The target is a spore coat protein U/FanG domain-containing protein.

Target sequence: MRFSASSYLLPLAALVLTPASGLAQVATTNFNVQITIQAACQINSAGNLDFGTNGVIGAPIDVTSQIVVQCTASTPFSLGLSAGAGSGATVANRLMTSAAGATISYSLYTTAAHSTVWGNTVGTDRQTGTGTGAPQNFTVFGRVPAQTTPAVGVYTDTVTATLNY

Starting minibinder sequence: QESKKTEKLRVQLFIQRPPGQSEEEFEELVERIIEYNGKNIEDEIAEFLKARGIDRKVKKVRQRVTSAKLEGDYAVVDIEYEIILE

This is the structural model for those sequences.
């Protein structure tokens, strides 16, 4: 009887080096990503309106300034200008006032024609628009008409811009 | 569904500080302008509701200032008008 214990020793170095190529197991999942944009408007800027230094007001004095608004796309809005702080002022007859209480009449218009008063009455004399998402510019056309020139001094007024949306 | 009894009108005021006015005087001016806007909002509410196709009567209006920023030379005020419908 032949005992061949040495003949049954398999080399432990017979490693199967198979590359695990060509097969990929993929596990996937999802997560929610969200943003909500609500209708919004803002006044980015409103420039001062300065009629400068003048003497006798024998002819109209015209100057402009800019109001820049920005509203979300498709948001309707209206933009109004107050009558100002002058005593007894209206949008048809705005008043700049001196420290001594003297006044100068002026008007604010929607166009360079100086024919359409820019006021603050909804559906009547406000400017309207629809947001684009980008800045939108509105020019304020100011006029001091020819009038009796009051005492020397500085004449001021404060007009509030109102943006409704 | 937006058939509930409330709607919201949003207003932003931009107010430039008058030359030579103190900060305290300007704050008082801003407060007066906010109050004046609230007393004179009825026509704006009517137009707002009309534009939204709302044919319901206004029961009550509440004003709330949601932001007020004083930047030295100007103020920006955000106001919300809560419109309570019948």
């Amino acid at each position: 009887m032949r005992f061949s214990a040495s003949s049954y020793l398999l080399p432990l170095a017979a490693l199967v080096l198979t590359p695990a190529s060509g097969l990929a197991q993929v596990a996937t999942t999802n997560f929610n990503v969200q943003i909500t944009i609500q209708a919004a408007c803002q006044i980015n800027s409103a420039g001062n309106l300065d009629f400068g230094t003048n003497g006798v007001i024998g002819a109209p004095i015209d100057v402009t300034s800019q109001i820049v608004v920005q509203c979300t796309a498709s948001t309707p809005f209206s933009l109004g200008l107050s009558a100002g702080a002058g005593s007894g002022a209206t949008v048809a007859n705005r008043l700049m006032t001196s420290a001594a209480g003297a006044t100068i009449s002026y008007s604010l218009y929607t166009t360079a024609a100086h024919s359409t008063v820019w006021g603050n009455t909804v559906g009547t004399d406000r400017q309207t628009g629809t947001g684009t998402g980008a800045p939108q510019n509105f020019t304020v056309f100011g006029r001091v008409p020819a009038q009796t020139t009051p005492a020397v001094g500085v004449y001021t007024d404060t007009v509030t811009a109102t943006l409704n949306y | 569904q937006e058939s509930k009894k409330t709607e919201k009108l949003r207003v932003q005021l931009f107010i430039q500080r008058p030359p030579g006015q103190s900060e305290e005087e300007f704050e008082e001016l801003v407060e007066r302008i906010i109050e004046y806007n609230g007393k004179n909002i009825e026509d704006e509410i009517a137009e707002f509701l009309k534009a939204r196709g709302i044919d319901r009567k206004v029961k009550k209006v509440r004003q709330r200032v949601t932001s007020a920023k004083l930047e030295g030379d100007y103020a920006v005020v955000d106001i919300e008008y809560e419109i309570i419908l019948e």

All structures and outcomes below are computed predictions about the binding interface, not measurements.

## Variant 1: Phe14Pro

Phe14, in the binder's first strand, lies against target Ile43, Ser45 and Ala46, and its backbone hydrogen-bonds with that of target Ala161. Bearing Phe14Pro, the binder is predicted to bind far less strongly. The complex can no longer be modelled reliably. Proline lacks both the aromatic ring and the amide hydrogen used in strand pairing, and either loss could matter.

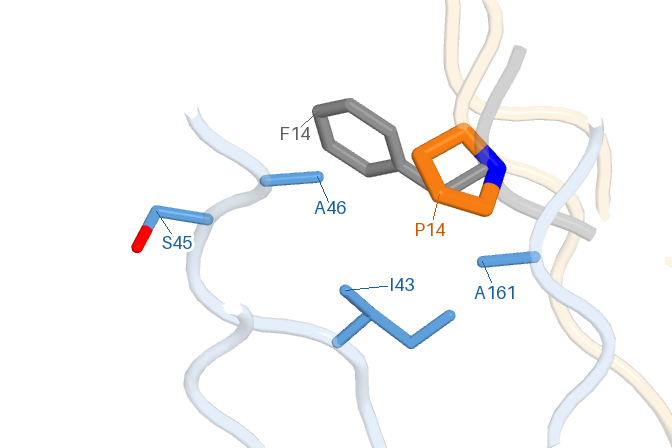
Phe14Pro beside target Ile43, Ser45, Ala46 and Ala161, with the old side chain gray, the new one orange and target residues blue. These views use one predicted model apiece and draw its polar contacts as dashes; the text follows the consensus of the predictions, so the two can differ.

## Variant 2: Asp43Gln

Binder Asp43, in the first helix, has no consistent contact with the target. When Asp43Gln is assessed, its predicted performance is much like the template's. The longer glutamine only grazes target Thr121 and Val122, probably too lightly to count. The template stays.

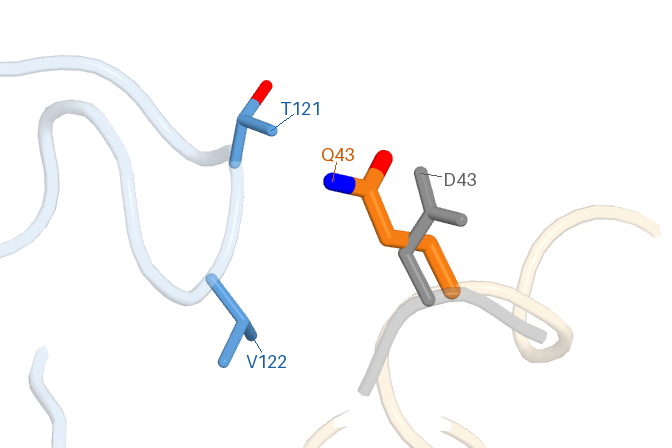
Asp43Gln with target Thr121 and Val122.

## Variant 3: Phe14Arg

This edit puts a long, charged side chain where the binder's ring meets target Ile43, Ser45 and Ala46. Swapped into the template, Phe14Arg severely impairs predicted binding. No dependable binding pose emerges. Arginine keeps the amide hydrogen, so the side chain itself seems important, and a charge probably suits this largely nonpolar patch poorly.

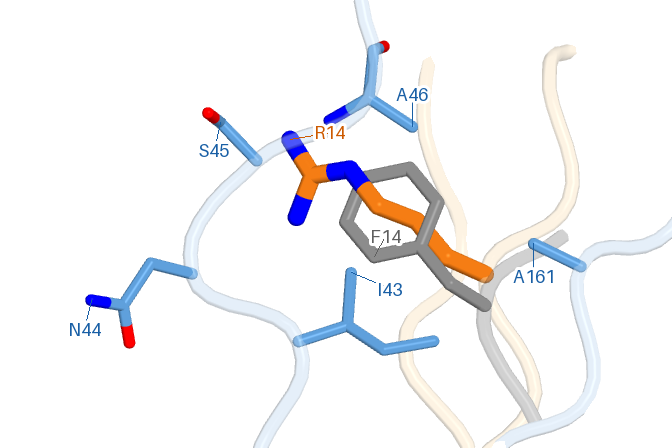
Phe14Arg with target Ile43, Asn44, Ser45, Ala46 and Ala161.

## Variant 4: Arg10Glu

Binder Arg10, in the first strand, rests against target Tyr165 and pairs with its backbone. With Arg10Glu, modelled binding is far weaker. The binder's placement becomes uncertain. Glutamate could form the same backbone bond, so the likelier cause is its shorter reach or its negative charge near Tyr165, which ends the target chain with a carboxylate.

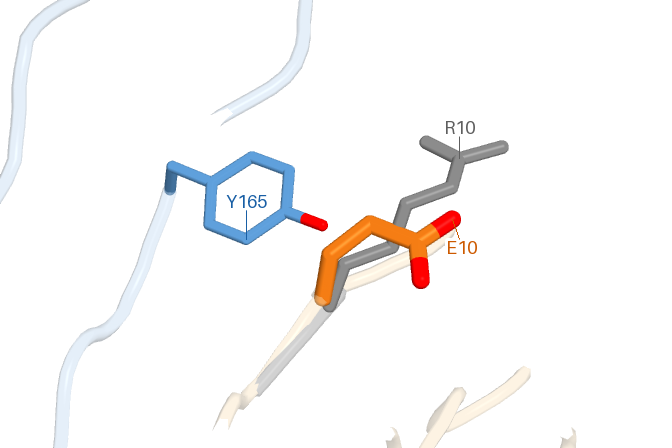
Arg10Glu with target Tyr165.

## Variant 5: Arg10Val, Phe14Thr and Ile15Lys

Three binder strand residues change together: Arg10 beside target Tyr165, Phe14 at the Ile43 patch, and Ile15 against target Thr160. The variant is predicted to underperform the template by a wide margin. Its pose is unresolved. Shortening two contacting side chains and charging a third may strip away packing, but no single edit can be blamed.

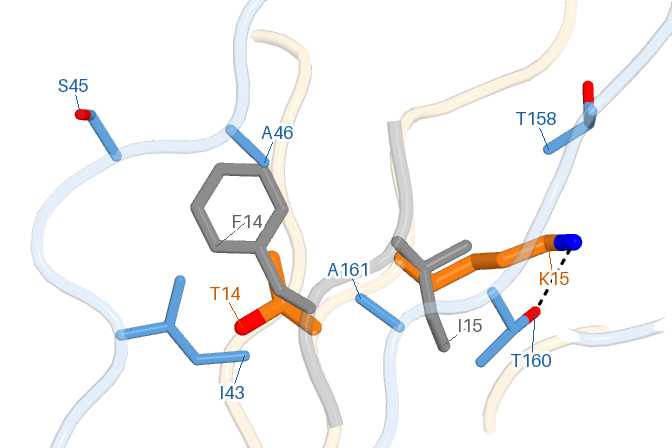
Phe14Thr and Ile15Lys with target Ile43, Ser45, Ala46, Thr158, Thr160 and Ala161.

## Variant 6: Phe14His

Histidine offers a smaller, more polar ring in place of the binder phenylalanine that covers target Ile43, Ser45 and Ala46. Introduced into the template, Phe14His sharply reduces predicted binding. No trustworthy complex results. Aromaticity alone appears insufficient, suggesting that the patch needs phenylalanine's size and hydrophobicity.

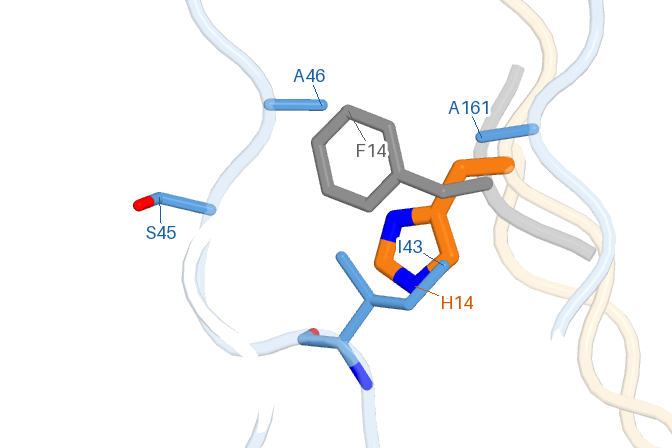
Phe14His with target Ile43, Ser45, Ala46 and Ala161.

## Variant 7: Val11Ile, Gln12Asn and Phe14Tyr

In the binder's strand, Val11 skims target Thr162 through Tyr165, and Phe14 covers the Ile43 patch. Gln12 touches target Gln42, hydrogen-bonds to the Ile43 backbone and pairs with Leu163. Bearing all three edits, the binder is expected to bind less strongly. The model settles on no reliable arrangement. Asparagine may fall short of Ile43, or the added methyl or hydroxyl may crowd the interface, but these effects cannot be separated here.

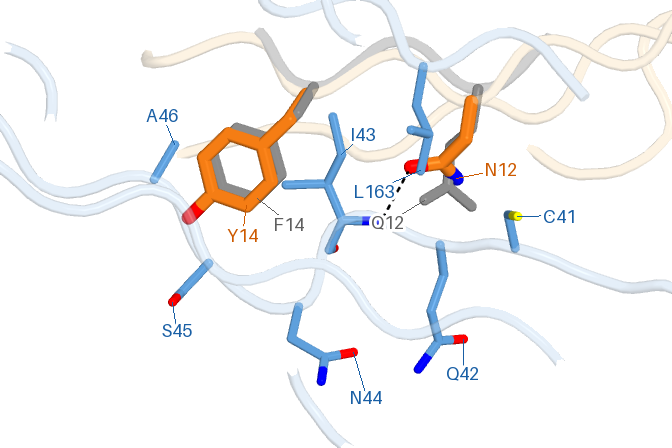
Phe14Tyr and Gln12Asn with target Cys41 through Ala46 and Leu163.

## Variant 8: Arg10Lys, Leu13Ile and Pro18Lys

Binder Arg10 contacts target Tyr165, Leu13 lies on target Thr160 and Thr162, and Pro18, in the loop after the strand, meets target Thr158. Assessed together, the edits give about the same predicted performance as the template, which is kept.

Lys10 preserves both interactions with Tyr165, consistent with a preference for a long, positive side chain. Lys18 reaches target Thr156 and Asp157, but Ile13 only brushes Thr160 through Thr162, and Phe14 loses target Ser45. Gains and losses may cancel.

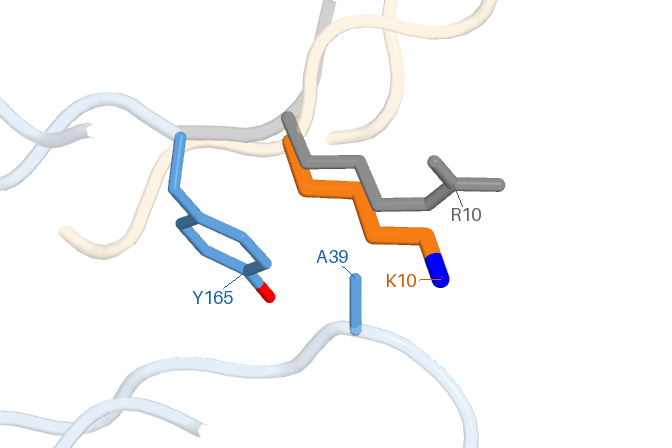
Arg10Lys with target Ala39 and Tyr165.

## Variant 9: Val11Ile

Binder Val11, in light contact with target Thr162 through Tyr165, now changes alone. Swapped into the template, Val11Ile impairs predicted binding. The pose is again uncertain, and the original contacts do not explain why one extra methyl matters. This edit could account for the decline in variant 7, leaving Gln12Asn and Phe14Tyr unjudged.

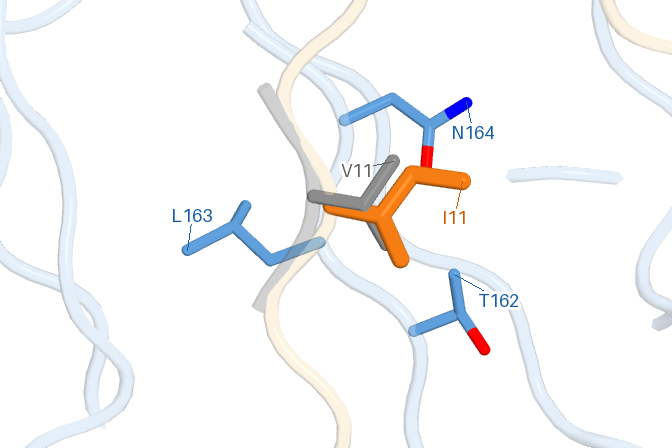
Val11Ile with target Thr162, Leu163 and Asn164.

## Variant 10: Pro18Lys

Binder Pro18 touches only Thr158 on the target. Bearing Pro18Lys alone, the binder is predicted to bind more strongly, and this variant becomes the template. Lysine lies along target Thr156, Asp157 and Thr158, although binder Pro19 loses its contact with Thr156. Broader coverage probably helps, as may a positive charge near Asp157, though no salt bridge is modelled.

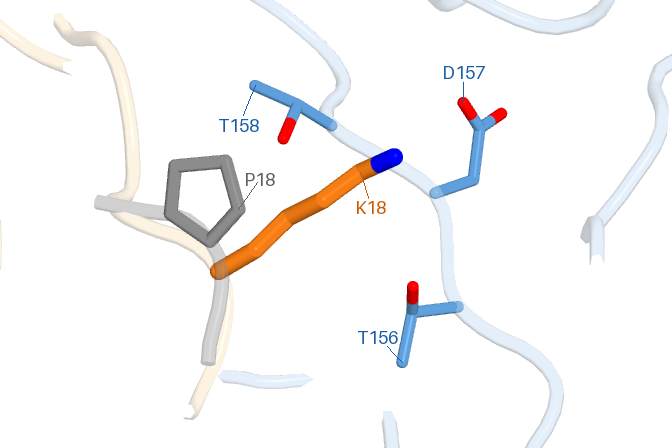
Pro18Lys with target Thr156, Asp157 and Thr158.

## Variant 11: Asn37Gln

Binder Asn37 sits in the helix without a lasting target contact. On assessment, Asn37Gln is predicted to outperform the template, and it is carried forward. Glutamine just reaches target Thr162. So faint a contact explains little, and glutamine's greater helix propensity may contribute.

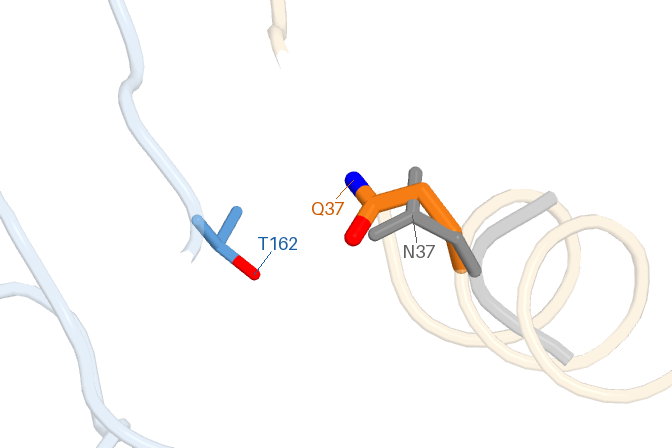
Asn37Gln with target Thr162.

## Variant 12: Leu29Tyr, Glu44Asp and Phe48Trp

In the binder's helix, Leu29 grazes target Thr158 and Phe48 rests on target Tyr165. Glu44 touches target Val122, forms a salt bridge with Arg126 and hydrogen-bonds to Asn164. Placed in the template together, the edits boost predicted binding, and all three are kept.

Tyr29 makes fuller contact with Thr158, and Trp48 stays against Tyr165. Asp44 retains Val122 and the salt bridge but gives up the Asn164 bond, while binder Pro19 regains target Thr156. The larger aromatic side chains may fill the interface better, but none of the edits is tested alone.

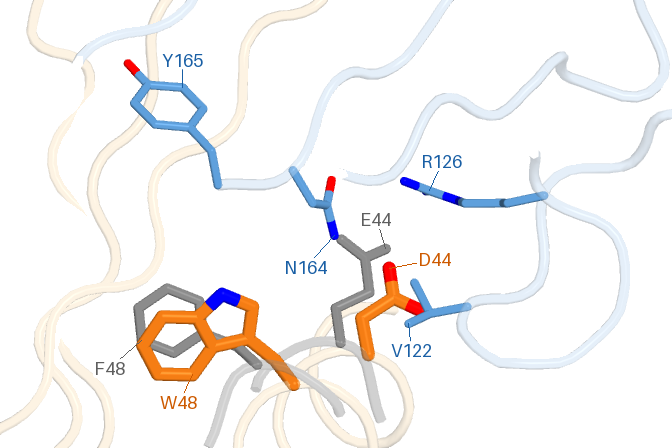
Glu44Asp and Phe48Trp with target Val122, Arg126, Asn164 and Tyr165.

## Variant 13: Asp43Ala

Binder Asp43 still has no regular partner on the target. Bearing Asp43Ala, the binder has essentially unchanged predicted strength, so the template stays. Alanine likewise finds no partner, and binder Leu9 loses its contact with target Asn164. Together with variant 2, this suggests that position 43 contributes little.

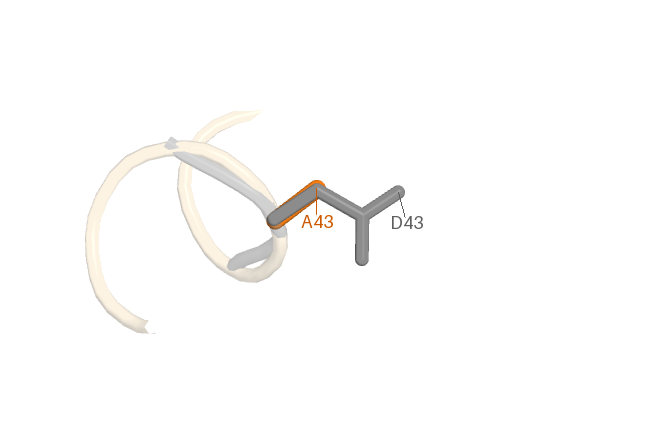
Asp43Ala, with no target residue near enough to be drawn.

## Variant 14: Gln16Pro

Binder Gln16, at the end of the strand, hydrogen-bonds to the backbone of target Ala46, while its own backbone bonds to target Thr158. Gln16Pro is predicted to perform much like the template and is not adopted.

Proline trades these bonds for packing against target Thr158 and Val159, and binder Tyr29 gains a hydrogen bond to Thr158. Binder Leu9, Ile15 and Lys18 lose contact with target Asn164, Thr160 and Thr156, respectively. The exchange seems balanced, perhaps because the end of a strand accepts proline more readily than its middle.

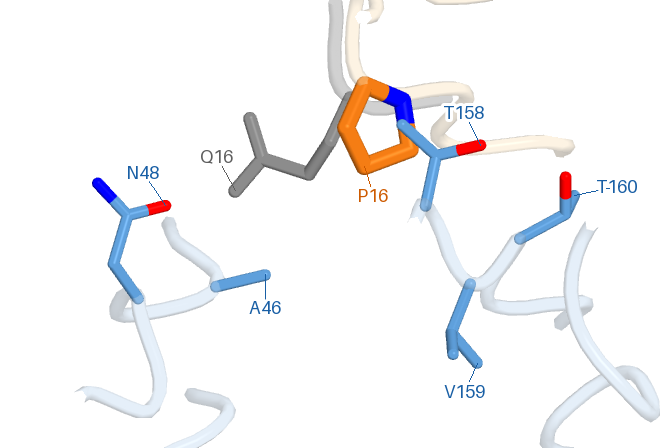
Gln16Pro with target Ala46, Asn48, Thr158, Val159 and Thr160.

## Variant 15: Gln12Ser

Binder Gln12 lies against target Gln42, hydrogen-bonds to the Ile43 backbone and pairs with Leu163. Swapped into the template, Gln12Ser weakens predicted binding and is set aside. Serine keeps only the backbone pairing, probably because it is too short to reach the other partners. Elsewhere, binder Phe14 and Tyr29 gain interactions with the target, while Ile15, Gln16 and Lys18 each lose one.

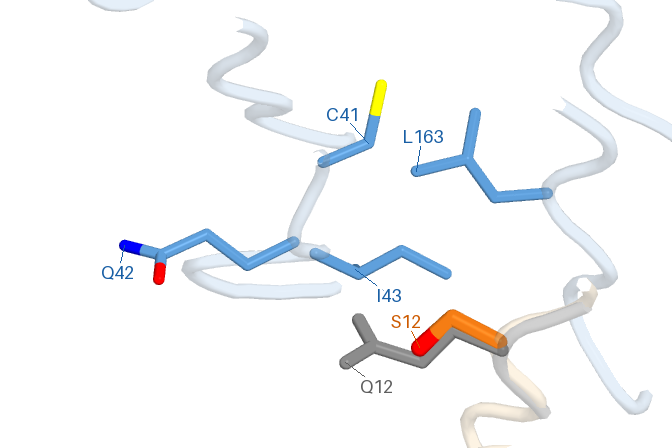
Gln12Ser with target Cys41, Gln42, Ile43 and Leu163.

## What the predictions favor

The best design is variant 12, which carries Pro18Lys, Leu29Tyr, Asn37Gln, Glu44Asp and Phe48Trp. Its interface is modelled with confidence, and it is predicted to bind far better than the starting design.

Final sequence: QESKKTEKLRVQLFIQRKPGQSEEEFEEYVERIIEYQGKNIEDDIAEWLKARGIDRKVKKVRQRVTSAKLEGDYAVVDIEYEIILE

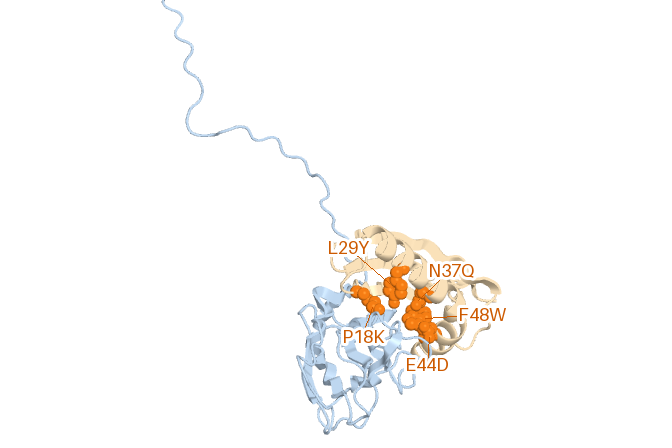
The final complex, with the target pale blue, the binder pale orange and side chains that differ from the start as orange spheres.

The predictions favor a binder strand whose positions 10, 12 and 14 pair with the backbone of target Tyr165, Leu163 and Ala161. Position 10 suits a long, positive side chain, position 12 a glutamine that reaches target Gln42 and Ile43, and position 14 a phenylalanine against target Ile43 and Ala46. Binder Leu13 and Ile15 add nonpolar packing over target Thr160.

The predicted gains come from around this strand: lysine at binder position 18 along target Thr156 through Thr158, glutamine at 37, and, as a group, aromatics at 29 and 48 with an aspartate at 44 that keeps the salt bridge to target Arg126. Positions 16 and 43 tolerate the changes tried. The predictions argue against glutamate at 10, isoleucine at 11, serine at 12, and proline, arginine or histidine at 14.